The site on this bacterial SCP-2 sterol transfer family protein posed a mixed chemical problem. Aromatic and aliphatic side chains lay among acidic residues and loop backbone, so a binder had to cover nonpolar surface while leaving the nearby polar groups with partners or access to water.

Target sequence: MRESFTAVLERNRTLAGEFATEPYEVAWAAEARWFVRTLERTGTGTRMRVTTQVSPDGLHWCDLDAEREVAGDLATWESSGFGGWLRLKGTVEGEAGDGAEAAAKVMIYLALKS

Starting minibinder, 81 residues: MSEREETAAEIAARMLREAKETKDPEEQYVLLLKAKQALEHGRSGESSLAEALEILSEEEVRELYAAYERAAERVRRARRQ

All structures and effects on binding described here were computed, not measured in a laboratory. Each design was made from and compared with the parent sequence, meaning the best one up to that point.

The first design carried R79I in binder helix 4, where the arginine had hydrogen-bonded to the backbone of target L59. In the prediction it roughly matched the parent sequence and was not kept. I79 lost the hydrogen bond and only grazed target R87, which suggested that the bond had contributed little.

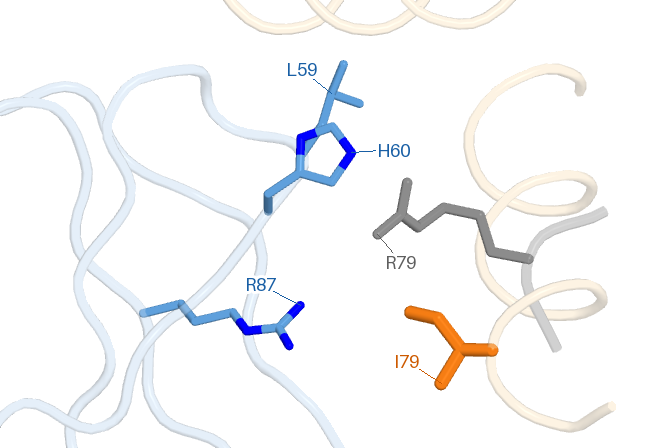
R79I near target L59, H60 and R87, with the old side chain in gray, the new one in orange and target residues in blue. The close-ups each come from a single predicted structure, whose polar contacts are dashed; the text counts only contacts that most of the models share.

L33R, in binder helix 2, replaced a leucine that lay against target E22, P23 and W85. The design was classed as neutral for predicted affinity, and L33 stayed. R33 still rested on W85 and hydrogen-bonded to the backbone of P23. Its long aliphatic stem probably stood in for part of the leucine, with the new bond offsetting lost packing.

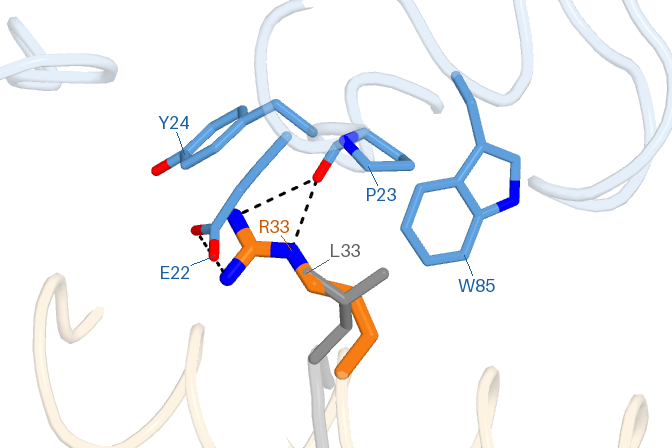
L33R with target E22, P23, Y24 and W85.

K34H changed the next residue of helix 2, a lysine that leaned on target W85. It improved predicted binding by a large margin, and this design became the parent sequence. H34 contacted target E25 as well as W85, and a compact, flat ring plausibly fitted beside the indole better than a flexible lysine. Contacts also shifted around target E22, which lost its salt bridge to binder K36 but gained a hydrogen bond and packing from binder Y29. Some of the benefit may have come from that rearrangement.

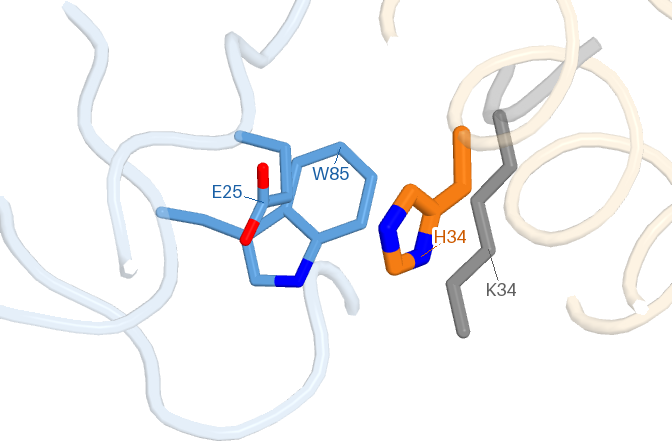
K34H with target E25 and W85.

A67L enlarged a helix 4 alanine that had no consistent contact with the target. It had a neutral influence on modelled binding and was set aside. L67 found no lasting partner either, so the extra nonpolar surface apparently added nothing to the interface.

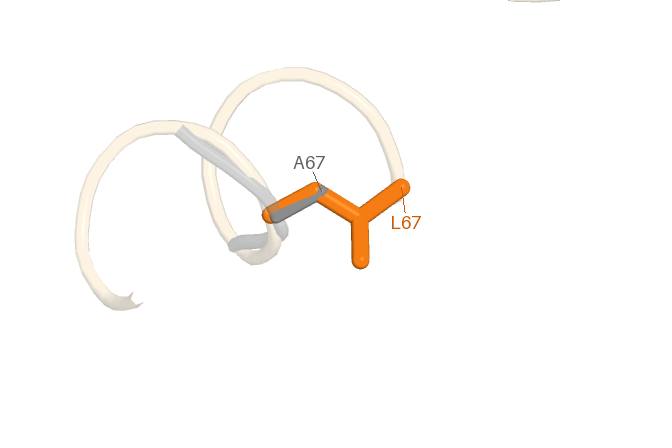
A67L, with no target residue near enough to be drawn.

E40D shortened a helix 2 glutamate that only brushed target F5. The substitution seemed inconsequential for predicted binding, and E40 was retained. D40 was just as marginal a neighbour of F5, and with the charge preserved, the target probably saw little difference.

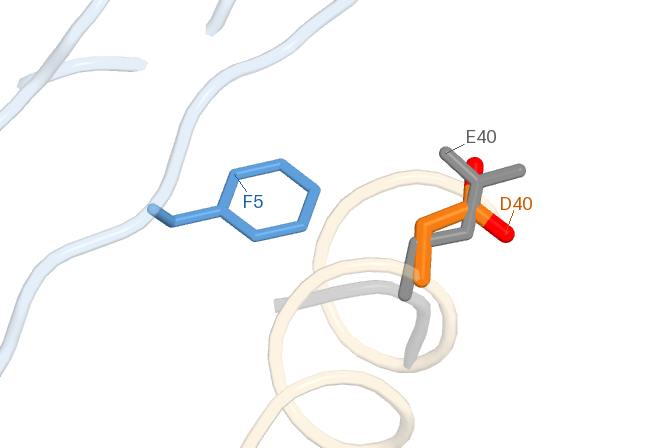
E40D with target F5.

H41R, in helix 2, replaced a histidine that hydrogen-bonded to target E3 and lay against target F5 and W28. The design was predicted to be affinity-enhancing and became the parent sequence, now carrying H34 and R41. The arginine kept the aromatic contacts and formed a salt bridge with E3. Its dependable positive charge likely made it a better partner for the carboxylate than a mostly neutral histidine.

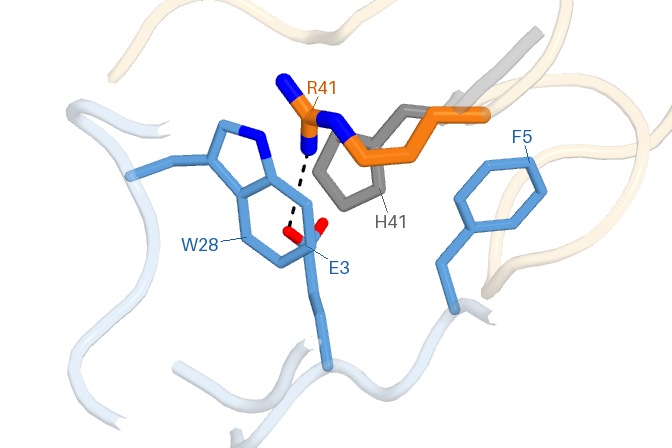
H41R with target E3, F5 and W28.

L33F put an aromatic ring in place of the helix 2 leucine nestled among target E22, P23 and W85. In the prediction it fell far short of the parent sequence and was dropped. No reliable bound arrangement emerged, so F33 could not be assigned contacts. Since flexible arginine had been tolerated in an earlier background, the rigid breadth of the ring seemed a likelier obstacle than size alone.

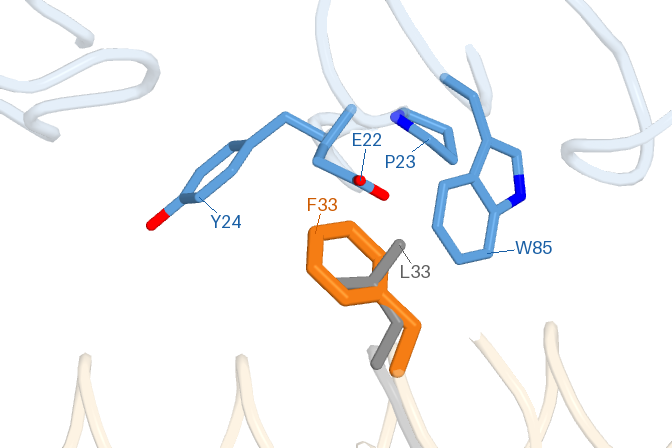
L33F with target E22, P23, Y24 and W85.

V30R exchanged a helix 2 valine that touched target G58, L59 and W85. It was classed as reducing predicted affinity, so V30 stayed. R30 still reached G58 and L59 but no longer met W85. A small branched hydrocarbon apparently filled the space between the loop and the tryptophan better than a long, charged chain.

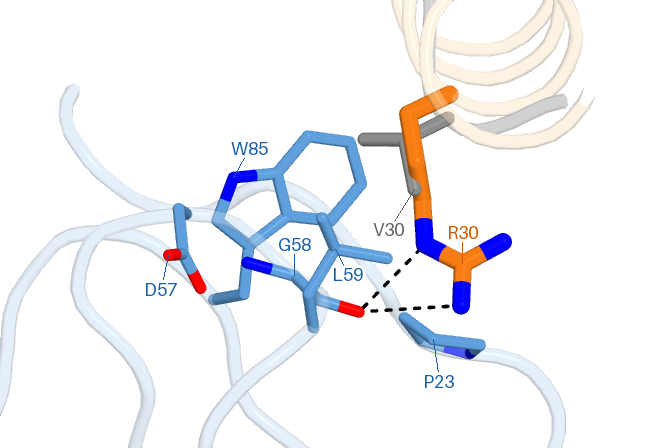
V30R with target P23, D57, G58, L59 and W85.

Q37I removed a helix 2 amide that hydrogen-bonded to the backbone of target P23 and E25 while resting on target Y24. This weakened modelled binding and was not carried forward. I37 made contact with Y24 and E25, but its side chain could form no hydrogen bonds. The likely cost was covering polar backbone groups without giving them a partner.

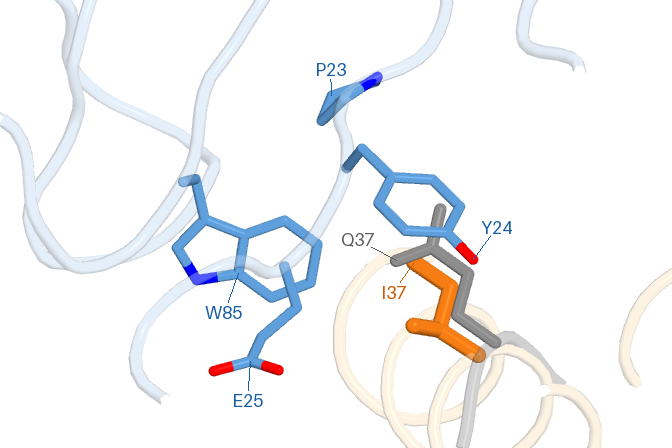
Q37I with target P23, Y24, E25 and W85.

S44A took the hydroxyl from a serine late in helix 2 that sat against target F5. Its computed influence on binding was neutral, and the parent sequence stood. A44 sat against F5 too, suggesting that this contact did not depend on the hydroxyl.

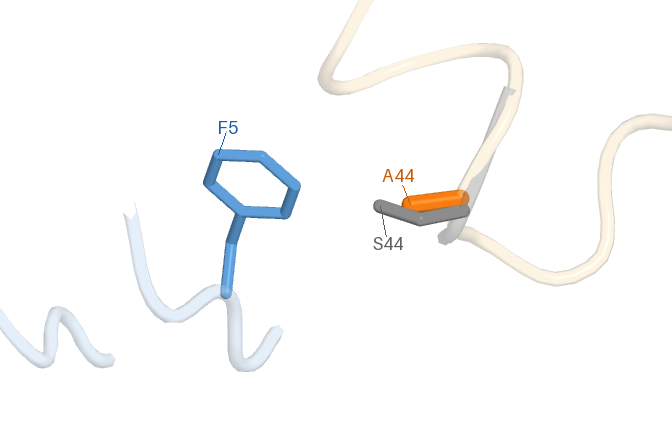
S44A with target F5.

E27T replaced a glutamate early in helix 2 that made only glancing contact with target L59. It appeared to make no real difference to predicted binding and was not adopted. T27 remained at the fringe of L59, so neither the charge nor the length of this side chain seemed important.

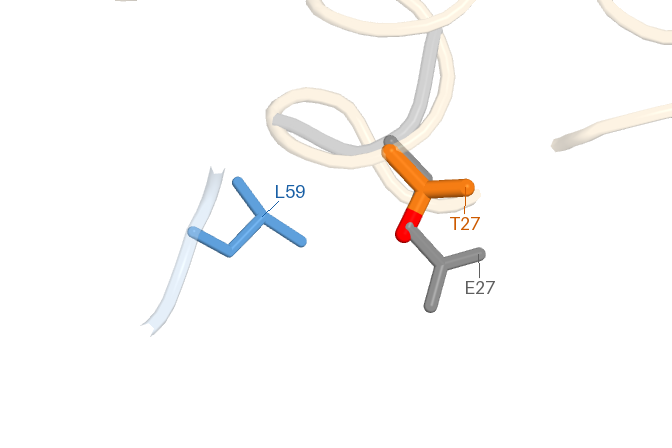
E27T with target L59.

H34K restored the original lysine, now alongside binder R41, in place of the histidine lying against target E25 and W85. The design was predicted to be strongly affinity-lowering, and H34 was kept. K34 held on to W85 but lost E25. This mirrored the forward substitution and supported the inference that shape mattered more here than positive charge, even beside a target glutamate.

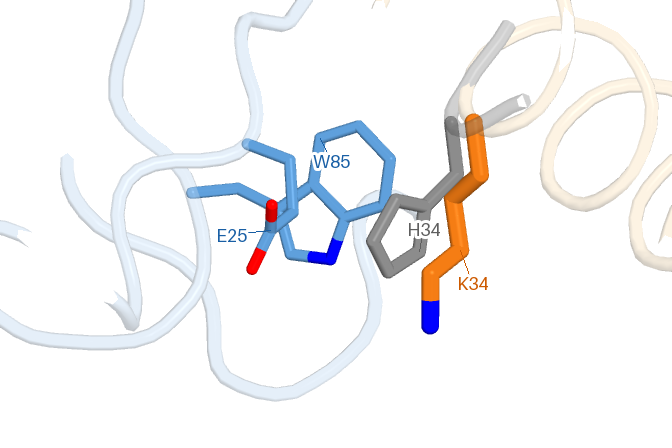
H34K with target E25 and W85.

Y68F deleted the hydroxyl of a helix 4 tyrosine that both hydrogen-bonded to and pressed against target E22. In the model it underperformed the parent sequence and was discarded. F68 hardly reached E22, and binder Y29 also lost its packing against that residue. The hydroxyl probably helped hold the glutamate where both binder tyrosines could engage it.

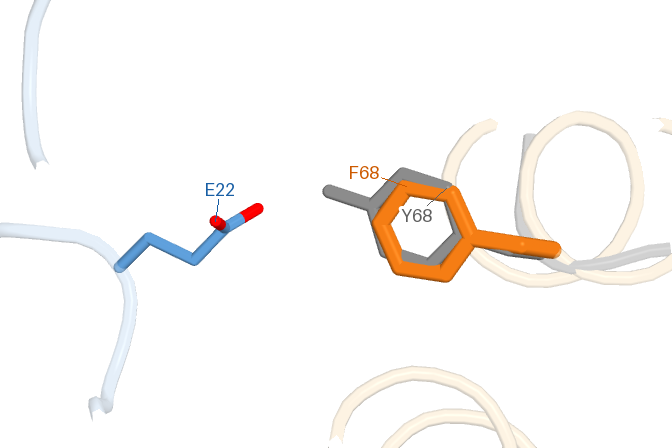
Y68F with target E22.

L33N placed a short amide where the helix 2 leucine met target E22, P23 and W85. It was classed as greatly reducing predicted affinity, and L33 again stayed. The modelled complex was too uncertain to read contacts from. Taken with arginine and phenylalanine, the result suggested a need for an adaptable aliphatic segment, which leucine and arginine offered, whereas asparagine was too short and polar and phenylalanine too rigid.

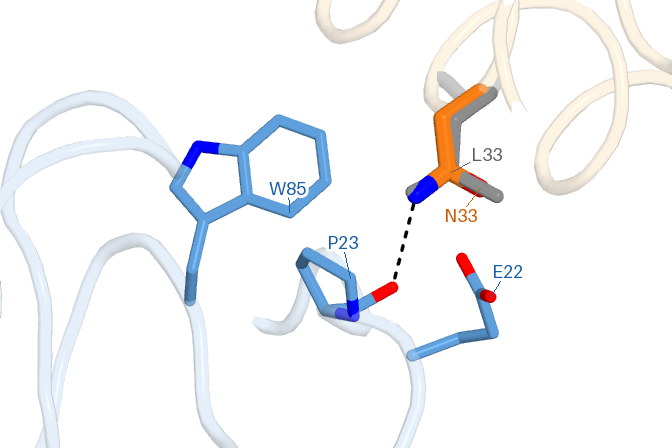
L33N with target E22, P23 and W85.

E26D trimmed a helix 2 glutamate that, in the parent sequence, just skimmed target L59. It did essentially nothing to computed binding and was left out. D26 settled more closely against L59, but the added contact brought no evident benefit, perhaps because a carboxylate has little to offer a leucine.

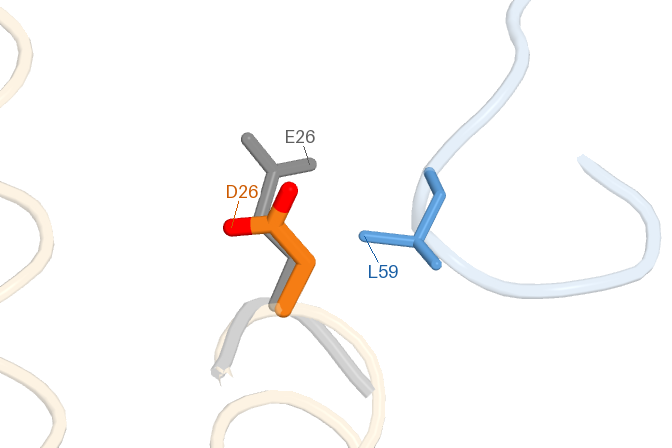
E26D with target L59.

E40Y introduced a large aromatic residue at the helix 2 glutamate on the edge of target F5. It disfavored binding in the prediction and was not kept. Y40 did pack against F5, so the contacts did not explain the loss. Given that aspartate had been tolerated, either the added bulk or the missing negative charge could have been responsible.

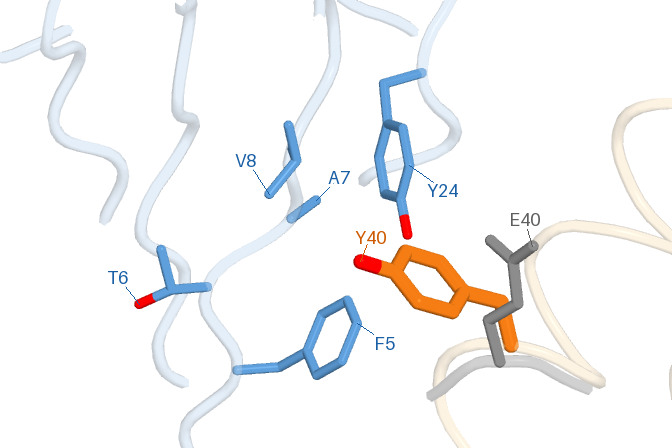
E40Y with target F5, T6, A7, V8 and Y24.

E46D shortened a glutamate in the binder loop after helix 2, where it had rested on target M1. The substitution seemed immaterial to predicted binding, and the parent sequence was unchanged. D46 kept only faint contact with M1, which implied that this peripheral packing was worth little.

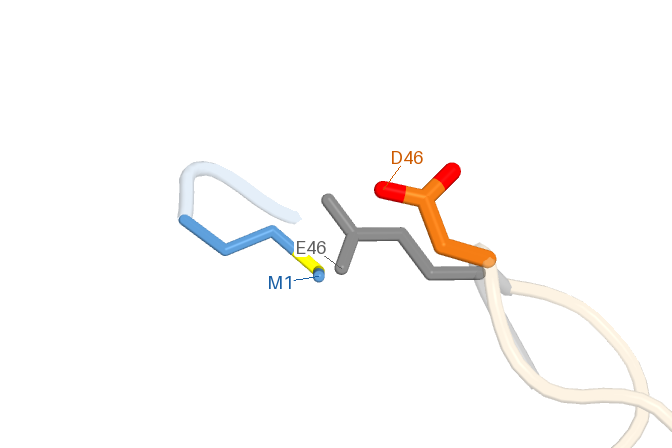
E46D with target M1.

The best design overall carried K34H and H41R. It was predicted to bind far better than the starting minibinder, and its interface was modelled with confidence.

Final sequence: MSEREETAAEIAARMLREAKETKDPEEQYVLLLHAKQALERGRSGESSLAEALEILSEEEVRELYAAYERAAERVRRARRQ

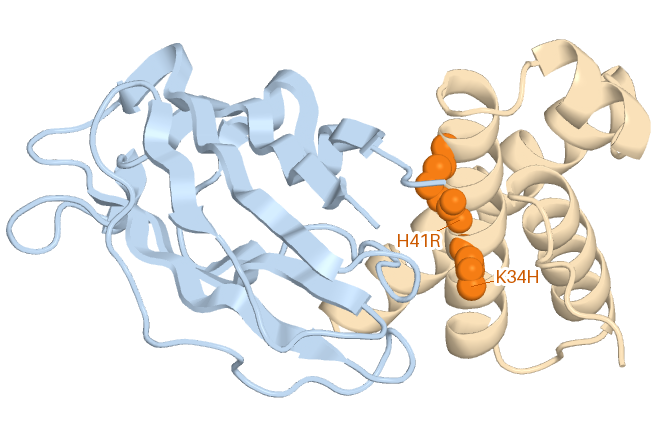
The whole final complex, with the target in pale blue, the binder in pale orange and the side chains changed by K34H and H41R as orange spheres.

The predictions favored an interface carried by binder helix 2. Around target W85, they preferred a small nonpolar side chain at binder position 30, a leucine or similarly adaptable aliphatic segment at 33, and histidine over lysine at 34. The target's polar groups were best served by specific partners: binder Q37 for the backbone of target P23 and E25, binder R41 for target E3 beside F5 and W28, and the hydroxyl of binder Y68 in helix 4 for target E22. Binder Y29 also engaged that glutamate, although it was never varied.

The predictions disfavored phenylalanine or asparagine at binder position 33 and lysine at 34 most strongly, followed by arginine at 30, tyrosine at 40 and the loss of hydrogen bonding at 37 or 68. Binder positions 26, 27, 44, 46, 67 and 79 were indifferent to the substitutions tried. Overall, modelled binding favored close fit and satisfied polar groups over added nonpolar bulk.